User: The target is an HTH marR-type domain-containing protein from Sphaerotilaceae.

Target sequence: MNGLYSSPEYLIRRAHQVATAAFAEACADLDLTSSQYAALFALRQQAGIGQNALGRLIALDRSTTSLVVKSLKERELVTAWSDPSDRRKTFLELSDKGRLVLAQAEKRNARSSKNLMSVLNPQQAQELLKMLRLLGDSTRPEDAV

Starting binder sequence: PSPAERFKAEVEDVLRSDKSLSPRQRRDLQFILKIADLLIADIAANGGDGDDDDDAVLRALIRLFRSVLASQ

Structure prediction before any mutation:
């Protein structure tokens, strides 16, 4: 087990589990997951994007994105709009309820993030965020084909 | 009472007194009350002072409330 437990992939996966659990606990009164929060946040920044574009924007795989969008539509937190120009394009937008839930969730996310990082001193927290940004930005140029 | 508490009381009064509300209108008013309660609790946790974000949430709640009542 030591080979697995010292691997970066495992350590990142474990840290992600802790972060998503902390968010879910902080947002329990909203029944909102961290993935649903990310989707609402992204739609406030970029109204009218498609489901696959949303998933890429918030770093979610296609199947998770589909479930998140379905749940948010069922809860009336987002609405879907079709392109009338005869394209099978679906745009997603926040509803008024979605905007209100997002505003409440932002306060909980800030508290959750502070608590999550509290096991680190301020310098460690800054360095962790810096290193995670470096890893996340190290994506290869996307191949055209 | 704070503006948010006065608004909450107004929504509660409509729920009690307006017998013509549809089931959808009642559900939407209950959603508004839930968010108003969370807003009031957040203001109280912040020492009783609402900030600009709290004011924006209250204005959005008032707009949604009026929209729900106008829907027939």
């Amino acid at each position: 087990m030591n080979g697995l437990y010292s691997s970066p992939e495992y350590l990142i996966r474990r840290a992600h589990q802790v972060a998503t659990a902390a968010f879910a606990e902080a947002c329990a009164d909203l029944d909102l997951t961290s993935s649903q929060y990310a989707a609402l946040f992204a739609l406030r920044q970029q109204a009218g994007i498609g489901q696959n574009a949303l998933g890429r924007l918030i770093a979610l795989d296609r199947s998770t994105t589909s479930l998140v969008v379905k749940s948010l539509k069922e809860r009336e937190l987002v609405t879907a709009w079709s392109d009338p120009s005869d394209r099978r394009k679906t745009f997603l937008e926040l509803s008024d309820k979605g905007r209100l839930v997002l505003a409440q969730a932002e306060k909980r996310n800030a508290r959750s993030s502070k608590n999550l990082m509290s096991v680190l001193n301020p310098q460690q927290a800054q360095e962790l965020l810096k290193m995670l940004r470096l890893l996340g930005d190290s994506t290869r140029p996307e191949d055209a084909v | 009472p704070s503006p948010a508490e006065r608004f909450k009381a107004e929504v509660e009064d409509v729920l009690r007194s307006d017998k013509s509300l549809s089931p959808r209108q009642r559900r939407d008013l209950q959603f508004i009350l839930k968010i108003a309660d969370l807003l009031i609790a957040d203001i109280a946790a912040n020492g009783g002072d609402g900030d600009d974000d709290d004011d924006a949430v209250l204005r959005a709640l008032i707009r949604l409330f009026r929209s729900v009542l106008a829907s027939q």

Model: All structures and binding outcomes here are computational estimates, and none has been measured.

User: Would Phe31→Tyr be expected to raise or lower binding relative to the parent, meaning the best binder so far?

Model: Lower it sharply, most likely. Phe31, in the binder's second helix, rests against the target's Lys97, Leu100 and Val101. With tyrosine, the binder has no reliable placement. The added hydroxyl may be too bulky or polar for this largely hydrophobic spot.

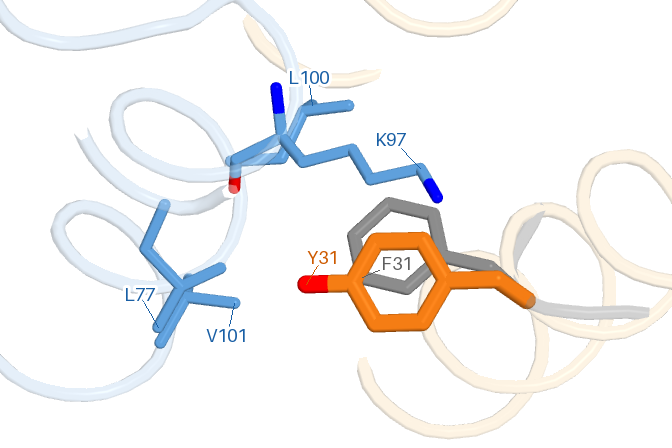
Phe31→Tyr laid onto the parent's pose, with the old side chain gray, the new one orange, and target Leu77, Lys97, Leu100 and Val101 blue. Each close-up shows one of several predicted models, with close polar atoms joined by dashes; the text counts only contacts that most of the models share.

User: Does the Arg27→Tyr + Leu39→Met variant lose or gain predicted affinity?

Model: Neither, so the parent stays. Arg27 forms a salt bridge with the target's Glu76 but sits near its positive Lys97, and tyrosine only grazes both. Losing an attraction and a repulsion together may even out. Position 39 just brushes the target's Gln104 with either side chain.

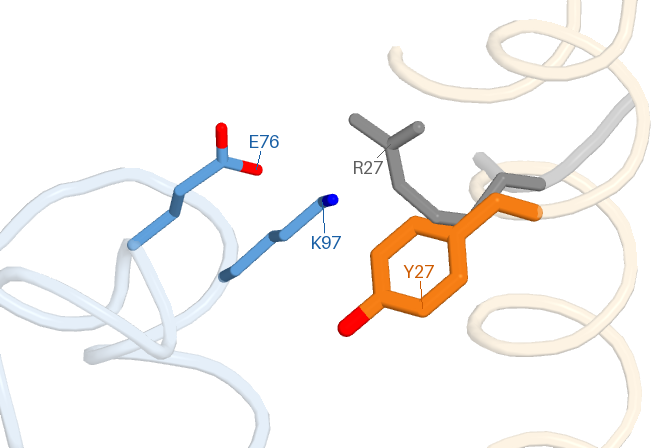
Arg27→Tyr beside target Glu76 and Lys97.

User: Is Phe31→Tyr + Asp54→Glu predicted to retain less affinity than the parent?

Model: Yes, far less. Asp54, in the third helix, pairs with the target's Lys107, and glutamate keeps that charge, but no dependable pose emerges. Tyr31 alone does similar damage, so this says little about Glu54.

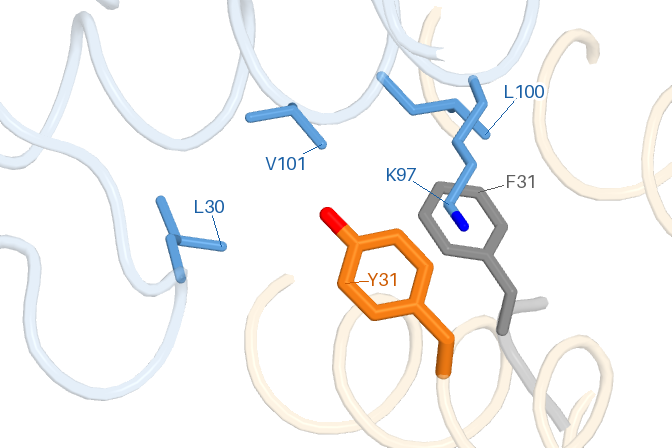
Phe31→Tyr with target Leu30, Lys97, Leu100 and Val101.

User: Does Arg24→Tyr + Arg27→Glu give better predicted affinity?

Model: No, poorer. Both arginines form salt bridges to Glu76, in a target loop, and the variant's placement is uncertain. Removing both positive charges and bringing in a negative one plausibly turns attraction into repulsion, though the edits cannot be judged separately.

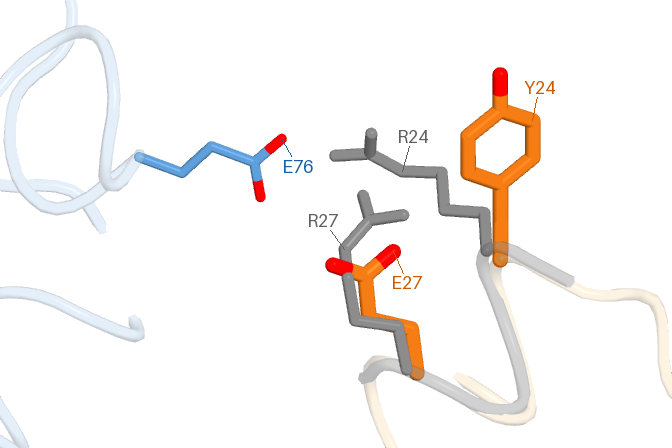
Arg24→Tyr + Arg27→Glu near target Glu76.

User: Briefly: Asp28→Gly and predicted binding?

Model: It impairs it. Asp28 bridges to the target's Lys97 while lying near the like-charged Glu76. The variant has no trustworthy pose to inspect, but glycine removes the side chain and may also loosen the second helix.

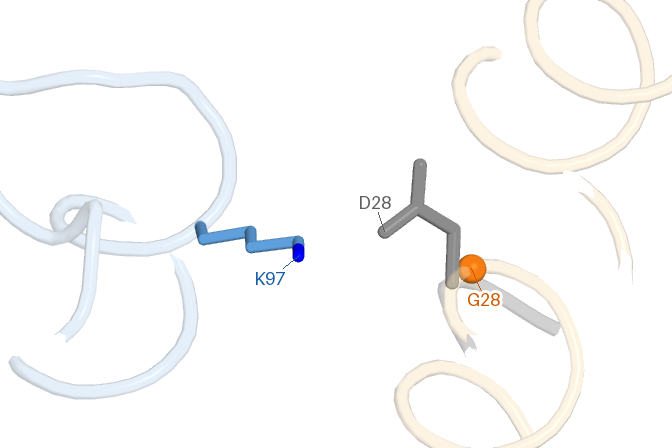
Asp28→Gly beside target Lys97.

User: Should Leu61→Ala raise or lower binding in the predictions?

Model: Raise it greatly, and this variant becomes the parent. Alanine touches the target's Leu100, as leucine does. Elsewhere, binder Asp53 now reaches the target's Lys107 and binder Val57 meets Ala103 and Lys107, although binder Leu38 leaves Leu30. The smaller side chain probably lets the third helix settle closer.

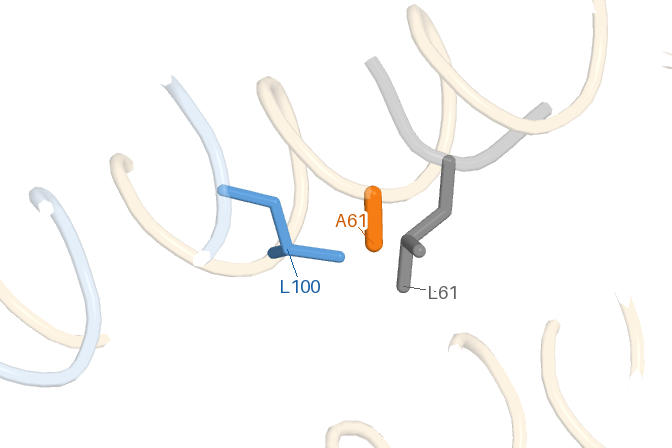
Leu61→Ala against target Leu100.

User: Is affinity predicted to be lost or gained with Ala56→Trp + Arg63→Gln?

Model: Lost. Ala56 hardly reaches the target's Ala103, whereas tryptophan lies against Ala103 and Glu106. Gln63 gives up arginine's salt bridge to the target's Asp96, along with its closeness to the positive Arg99. Binder Asp42 also loses a salt bridge to Lys107. Either edit could be responsible.

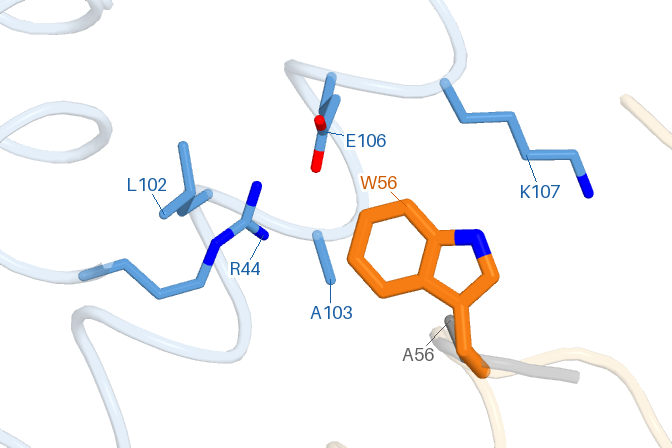
Ala56→Trp among target Arg44, Leu102, Ala103, Glu106 and Lys107.

User: Does Ala60→Tyr + Ala61→Leu retain less modelled affinity?

Model: Yes, much less. Both positions still touch the target's Leu100, and Tyr60 adds contact with Arg99 and a hydrogen bond to Asp96. But binder Asp53 and Val57 lose the contacts they gain with Ala61. Bulk here seems to hold the helix away, and restoring Leu61 could be enough to explain it.

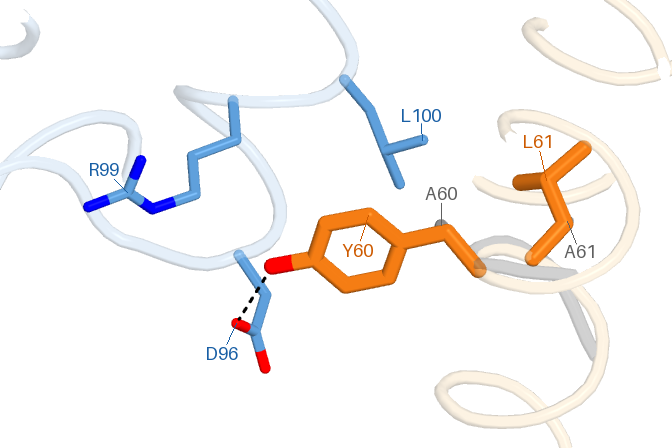
Ala60→Tyr + Ala61→Leu near target Asp96, Arg99 and Leu100, with the old binder laid onto the new pose.

User: Is Asp53→Asn expected to give better affinity than the parent has?

Model: No, poorer. Both side chains lie against the target's Lys107, so the contacts do not explain the drop. A negative charge may be useful near that lysine even without a salt bridge.

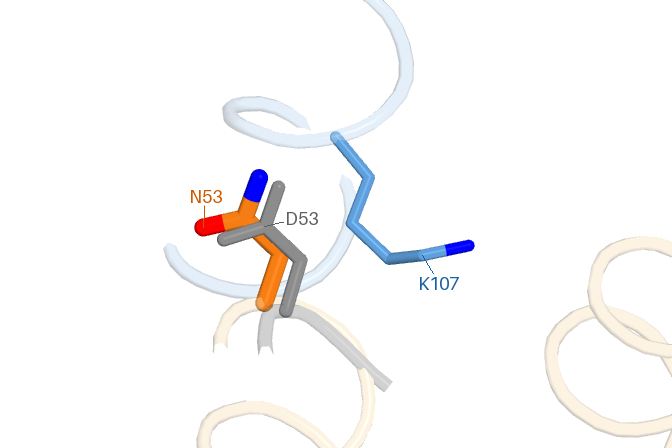
Asp53→Asn beside target Lys107.

User: Briefly: Ala56→Tyr and computed binding?

Model: It weakens it. Tyrosine makes fuller contact with the target's Ala103, but binder Asp42 loses its salt bridge to Lys107 and binder Ser67 its hydrogen bond to Asp96. The same bridge disappears in the Trp56 variant, suggesting that a large ring here disturbs the fit elsewhere.

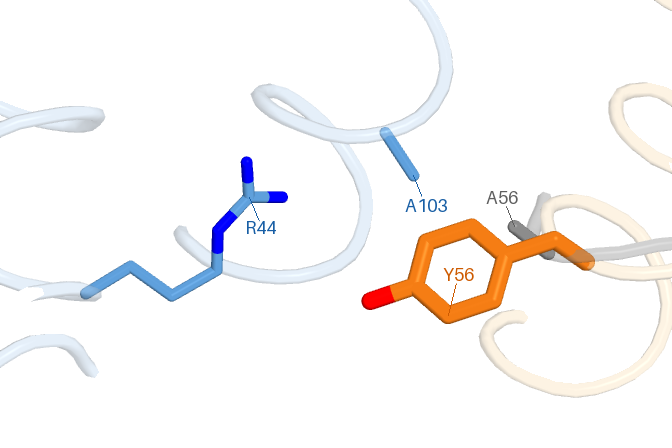
Ala56→Tyr near target Arg44 and Ala103.

User: Would Leu38→Lys + Ala61→Leu be expected to raise or lower binding?

Model: Lower it a great deal, most likely. In the parent, Leu38 touches the target's Asp29 and Ala61 touches Leu100, while the variant finds no convincing pose. Lysine might seem suited to an aspartate neighbour, but its effect is obscured by the return of the unfavorable Leu61.

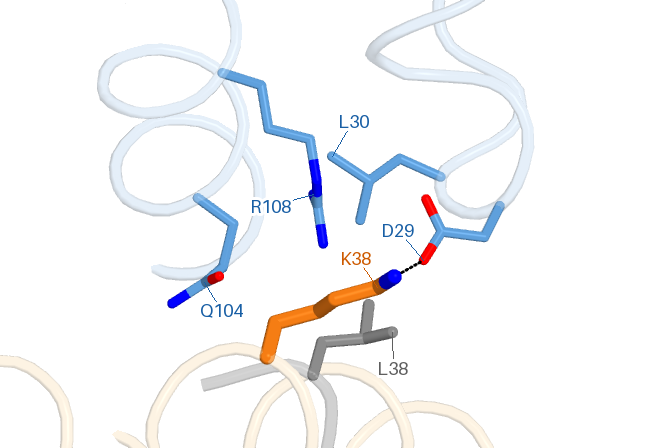
Leu38→Lys with target Asp29, Leu30, Gln104 and Arg108.

User: Does Phe31→Arg + Leu64→Phe lose or gain affinity in the predictions?

Model: It loses heavily. Phe64 keeps leucine's contacts with the target's Asp96 and Lys97 and adds Leu100, but Arg31 makes no lasting contact in place of phenylalanine's. Along the second helix, Asp28 lets go of the target's Lys97, and Lys34 and Leu38 let go of Asp29. Losing the hydrophobic ring at 31 is the likelier cause, though it is not isolated here.

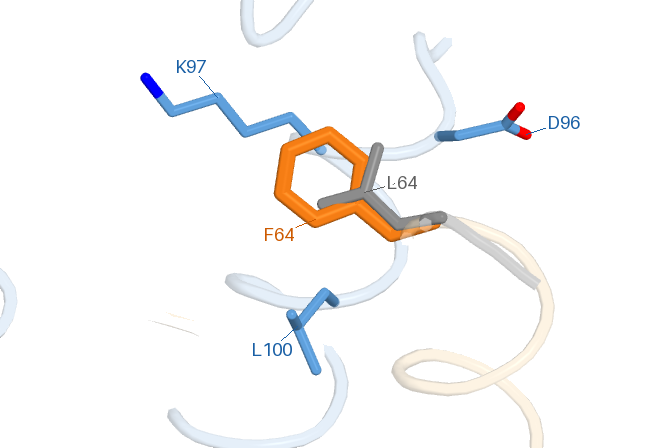
Leu64→Phe beside target Asp96, Lys97 and Leu100.

User: Is Ile35→Tyr + Arg63→Gln expected to retain less affinity?

Model: No, it is predicted to hold more, and both edits carry forward. Ile35 touches the target's Leu100, whereas tyrosine spreads across Leu30, Leu100, Val101 and Gln104. Gln63 only skims the target's Asp96, without arginine's salt bridge. The ring covering more hydrophobic surface is an appealing explanation, but neither edit is seen alone.

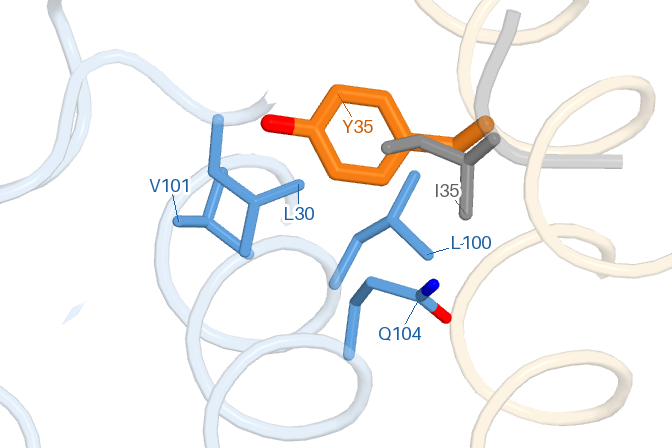
Ile35→Tyr among target Leu30, Leu100, Val101 and Gln104.

User: Does Asp53→Glu give better computed affinity?

Model: No, about equal, and Asp53 stays. Glutamate rests against the target's Lys107 just as aspartate does. Together with the asparagine result, this suggests that charge matters more than length here.

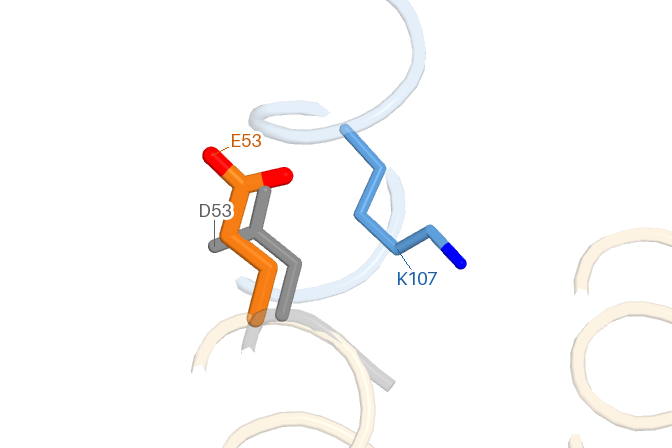
Asp53→Glu beside target Lys107.

User: Briefly: Asn46→Thr and predicted binding?

Model: No real effect, so the parent is kept. Neither side chain at this second-helix position stays in touch with the target, so there is probably little to gain or lose.

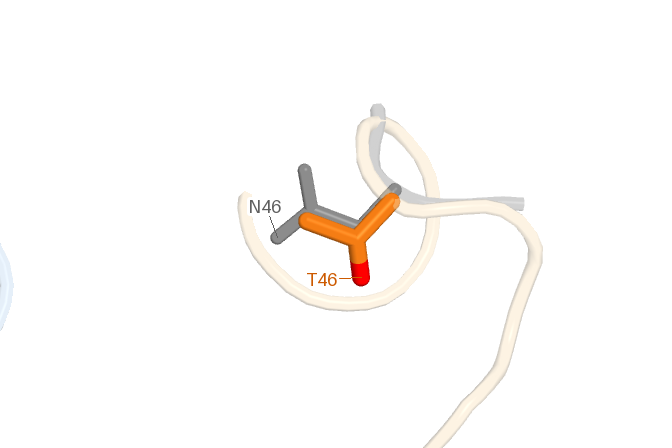
Asn46→Thr, with no target residue close enough to be drawn.

User: Would Tyr35→Arg + Asp42→Tyr likely raise or lower binding?

Model: The prediction is lower. Arg35 keeps contact with the target's Leu100 and Gln104, including a backbone hydrogen bond to the latter, but loses Leu30 and Val101 and approaches the positive Arg75. Tyr42 touches the target's Lys107 and Arg108 without aspartate's salt bridge to Arg108 or hydrogen bond to Gln104. Binder Phe31 also slips off Leu100 and Val101. Both edits plausibly mismatch their surroundings, and new contacts from binder Asn46 and Val57 do not appear to compensate.

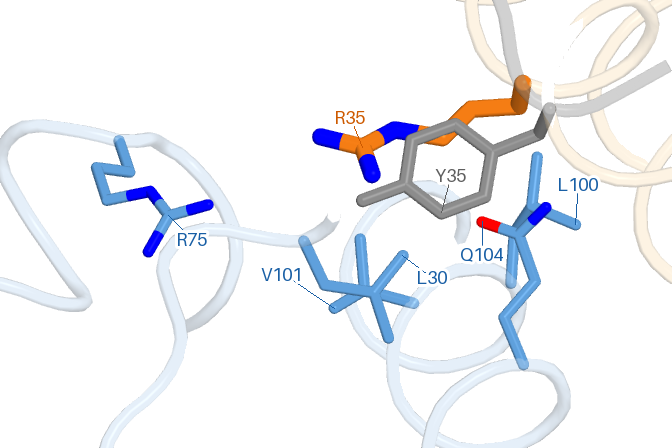
Tyr35→Arg with target Leu30, Arg75, Leu100, Val101 and Gln104.

User: Is Asp54→Asn + Leu64→Tyr predicted to lose or gain affinity?

Model: It gains, and becomes the parent. Asn54 trades a salt bridge with the target's Lys107 for a hydrogen bond, and Tyr64 lies against Asp96 and Lys97 as leucine does. Binder Asp28 loses its bridge to Lys97, Phe31 its contact with Leu100, and Val57 its contact with Lys107. These contacts do not account for the gain, and neither edit can take sole credit.

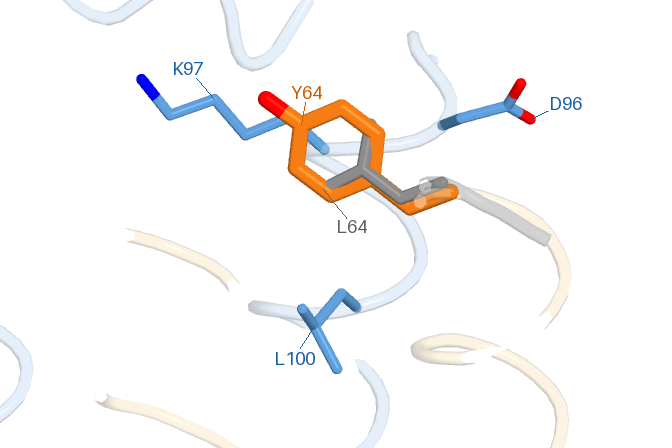
Leu64→Tyr beside target Asp96, Lys97 and Leu100.

User: Does Ala60→Leu + Tyr64→Lys retain less predicted affinity?

Model: Yes, far less. Ala60 sits against the target's Leu100, but leucine only brushes Arg99, Leu100 and Ala103. Lys64 keeps the target's Asp96 and loses Lys97. Binder Asp28 regains its salt bridge, yet Lys34 and Ser67 lose their hydrogen bonds and Asp42 no longer leans on Lys107. Crowding at 60, a positive charge near Lys97, or both may unsettle the interface.

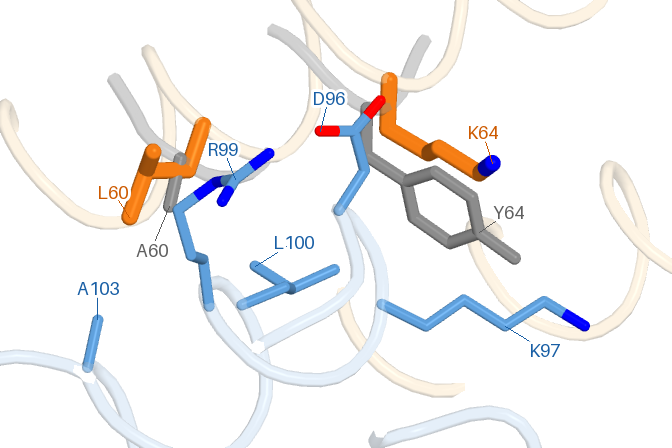
Ala60→Leu + Tyr64→Lys near target Asp96, Lys97, Arg99, Leu100 and Ala103.

User: Does Leu38→Ile give better modelled affinity?

Model: No, much the same, so Leu38 stays. Leucine lightly touches the target's Asp29, Leu30, Gln104 and Arg108, while isoleucine sits more firmly on Leu30 and Gln104. Binder Val57 gains contact with the target's Lys107 as Asp42 loses some, so the shifts may cancel.

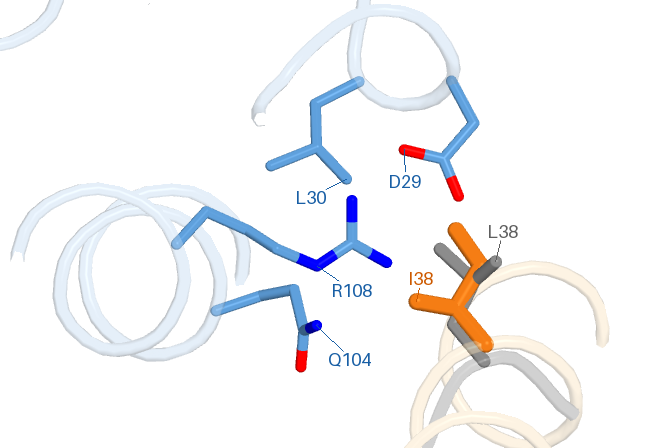
Leu38→Ile with target Asp29, Leu30, Gln104 and Arg108.

User: Which design comes out best overall?

Model: The one carrying Ile35→Tyr + Asp54→Asn + Leu61→Ala + Arg63→Gln + Leu64→Tyr. It is predicted to bind far better than the starting binder, with a confidently modelled interface.

Final binder sequence: PSPAERFKAEVEDVLRSDKSLSPRQRRDLQFILKYADLLIADIAANGGDGDDDNDAVLRAAIQYFRSVLASQ

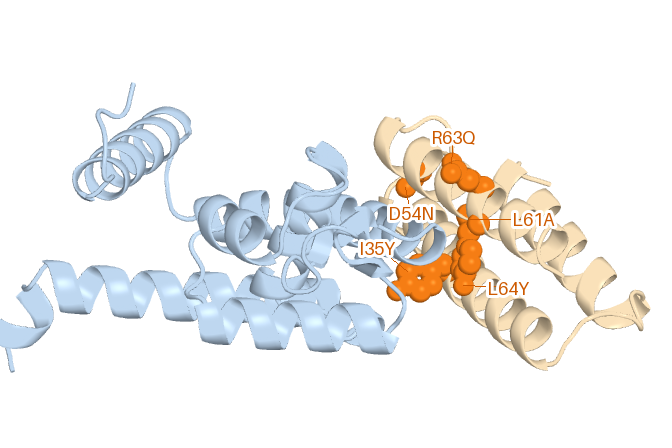
The final complex, with the target pale blue, the binder pale orange, and side chains that differ from the start as orange spheres.

User: What does this target want from a binder?

Model: The predictions favor two helices covering the hydrophobic patch at the target's Leu30, Leu100 and Val101. The second helix supplies Phe31 and Tyr35. The third does best with small side chains, Ala61 most clearly and probably Ala60 and Ala56, which seem to let Val57 reach the target's Ala103. Its Tyr64 lies over the target's Asp96 and Lys97.

Around that centre, they favor complementary polar groups. Binder Arg24 and Arg27 face the target's Glu76, though Arg27 appears replaceable, and Lys34 bonds to the backbone of Asp29. Binder Asp42, an acidic residue at 53 and Asn54 meet the positive end around the target's Lys107 and Arg108, while Gln63 and Ser67 hydrogen-bond to its Asp96.

They disfavor tyrosine at binder position 31, glycine at 28, asparagine at 53, large rings at 56 and leucine at 61. Bulk at 60, positive charge at 31, 35, 38 or 64, tyrosine at 42 and removing both arginines near Glu76 also look unfavorable, though that evidence comes only from paired edits.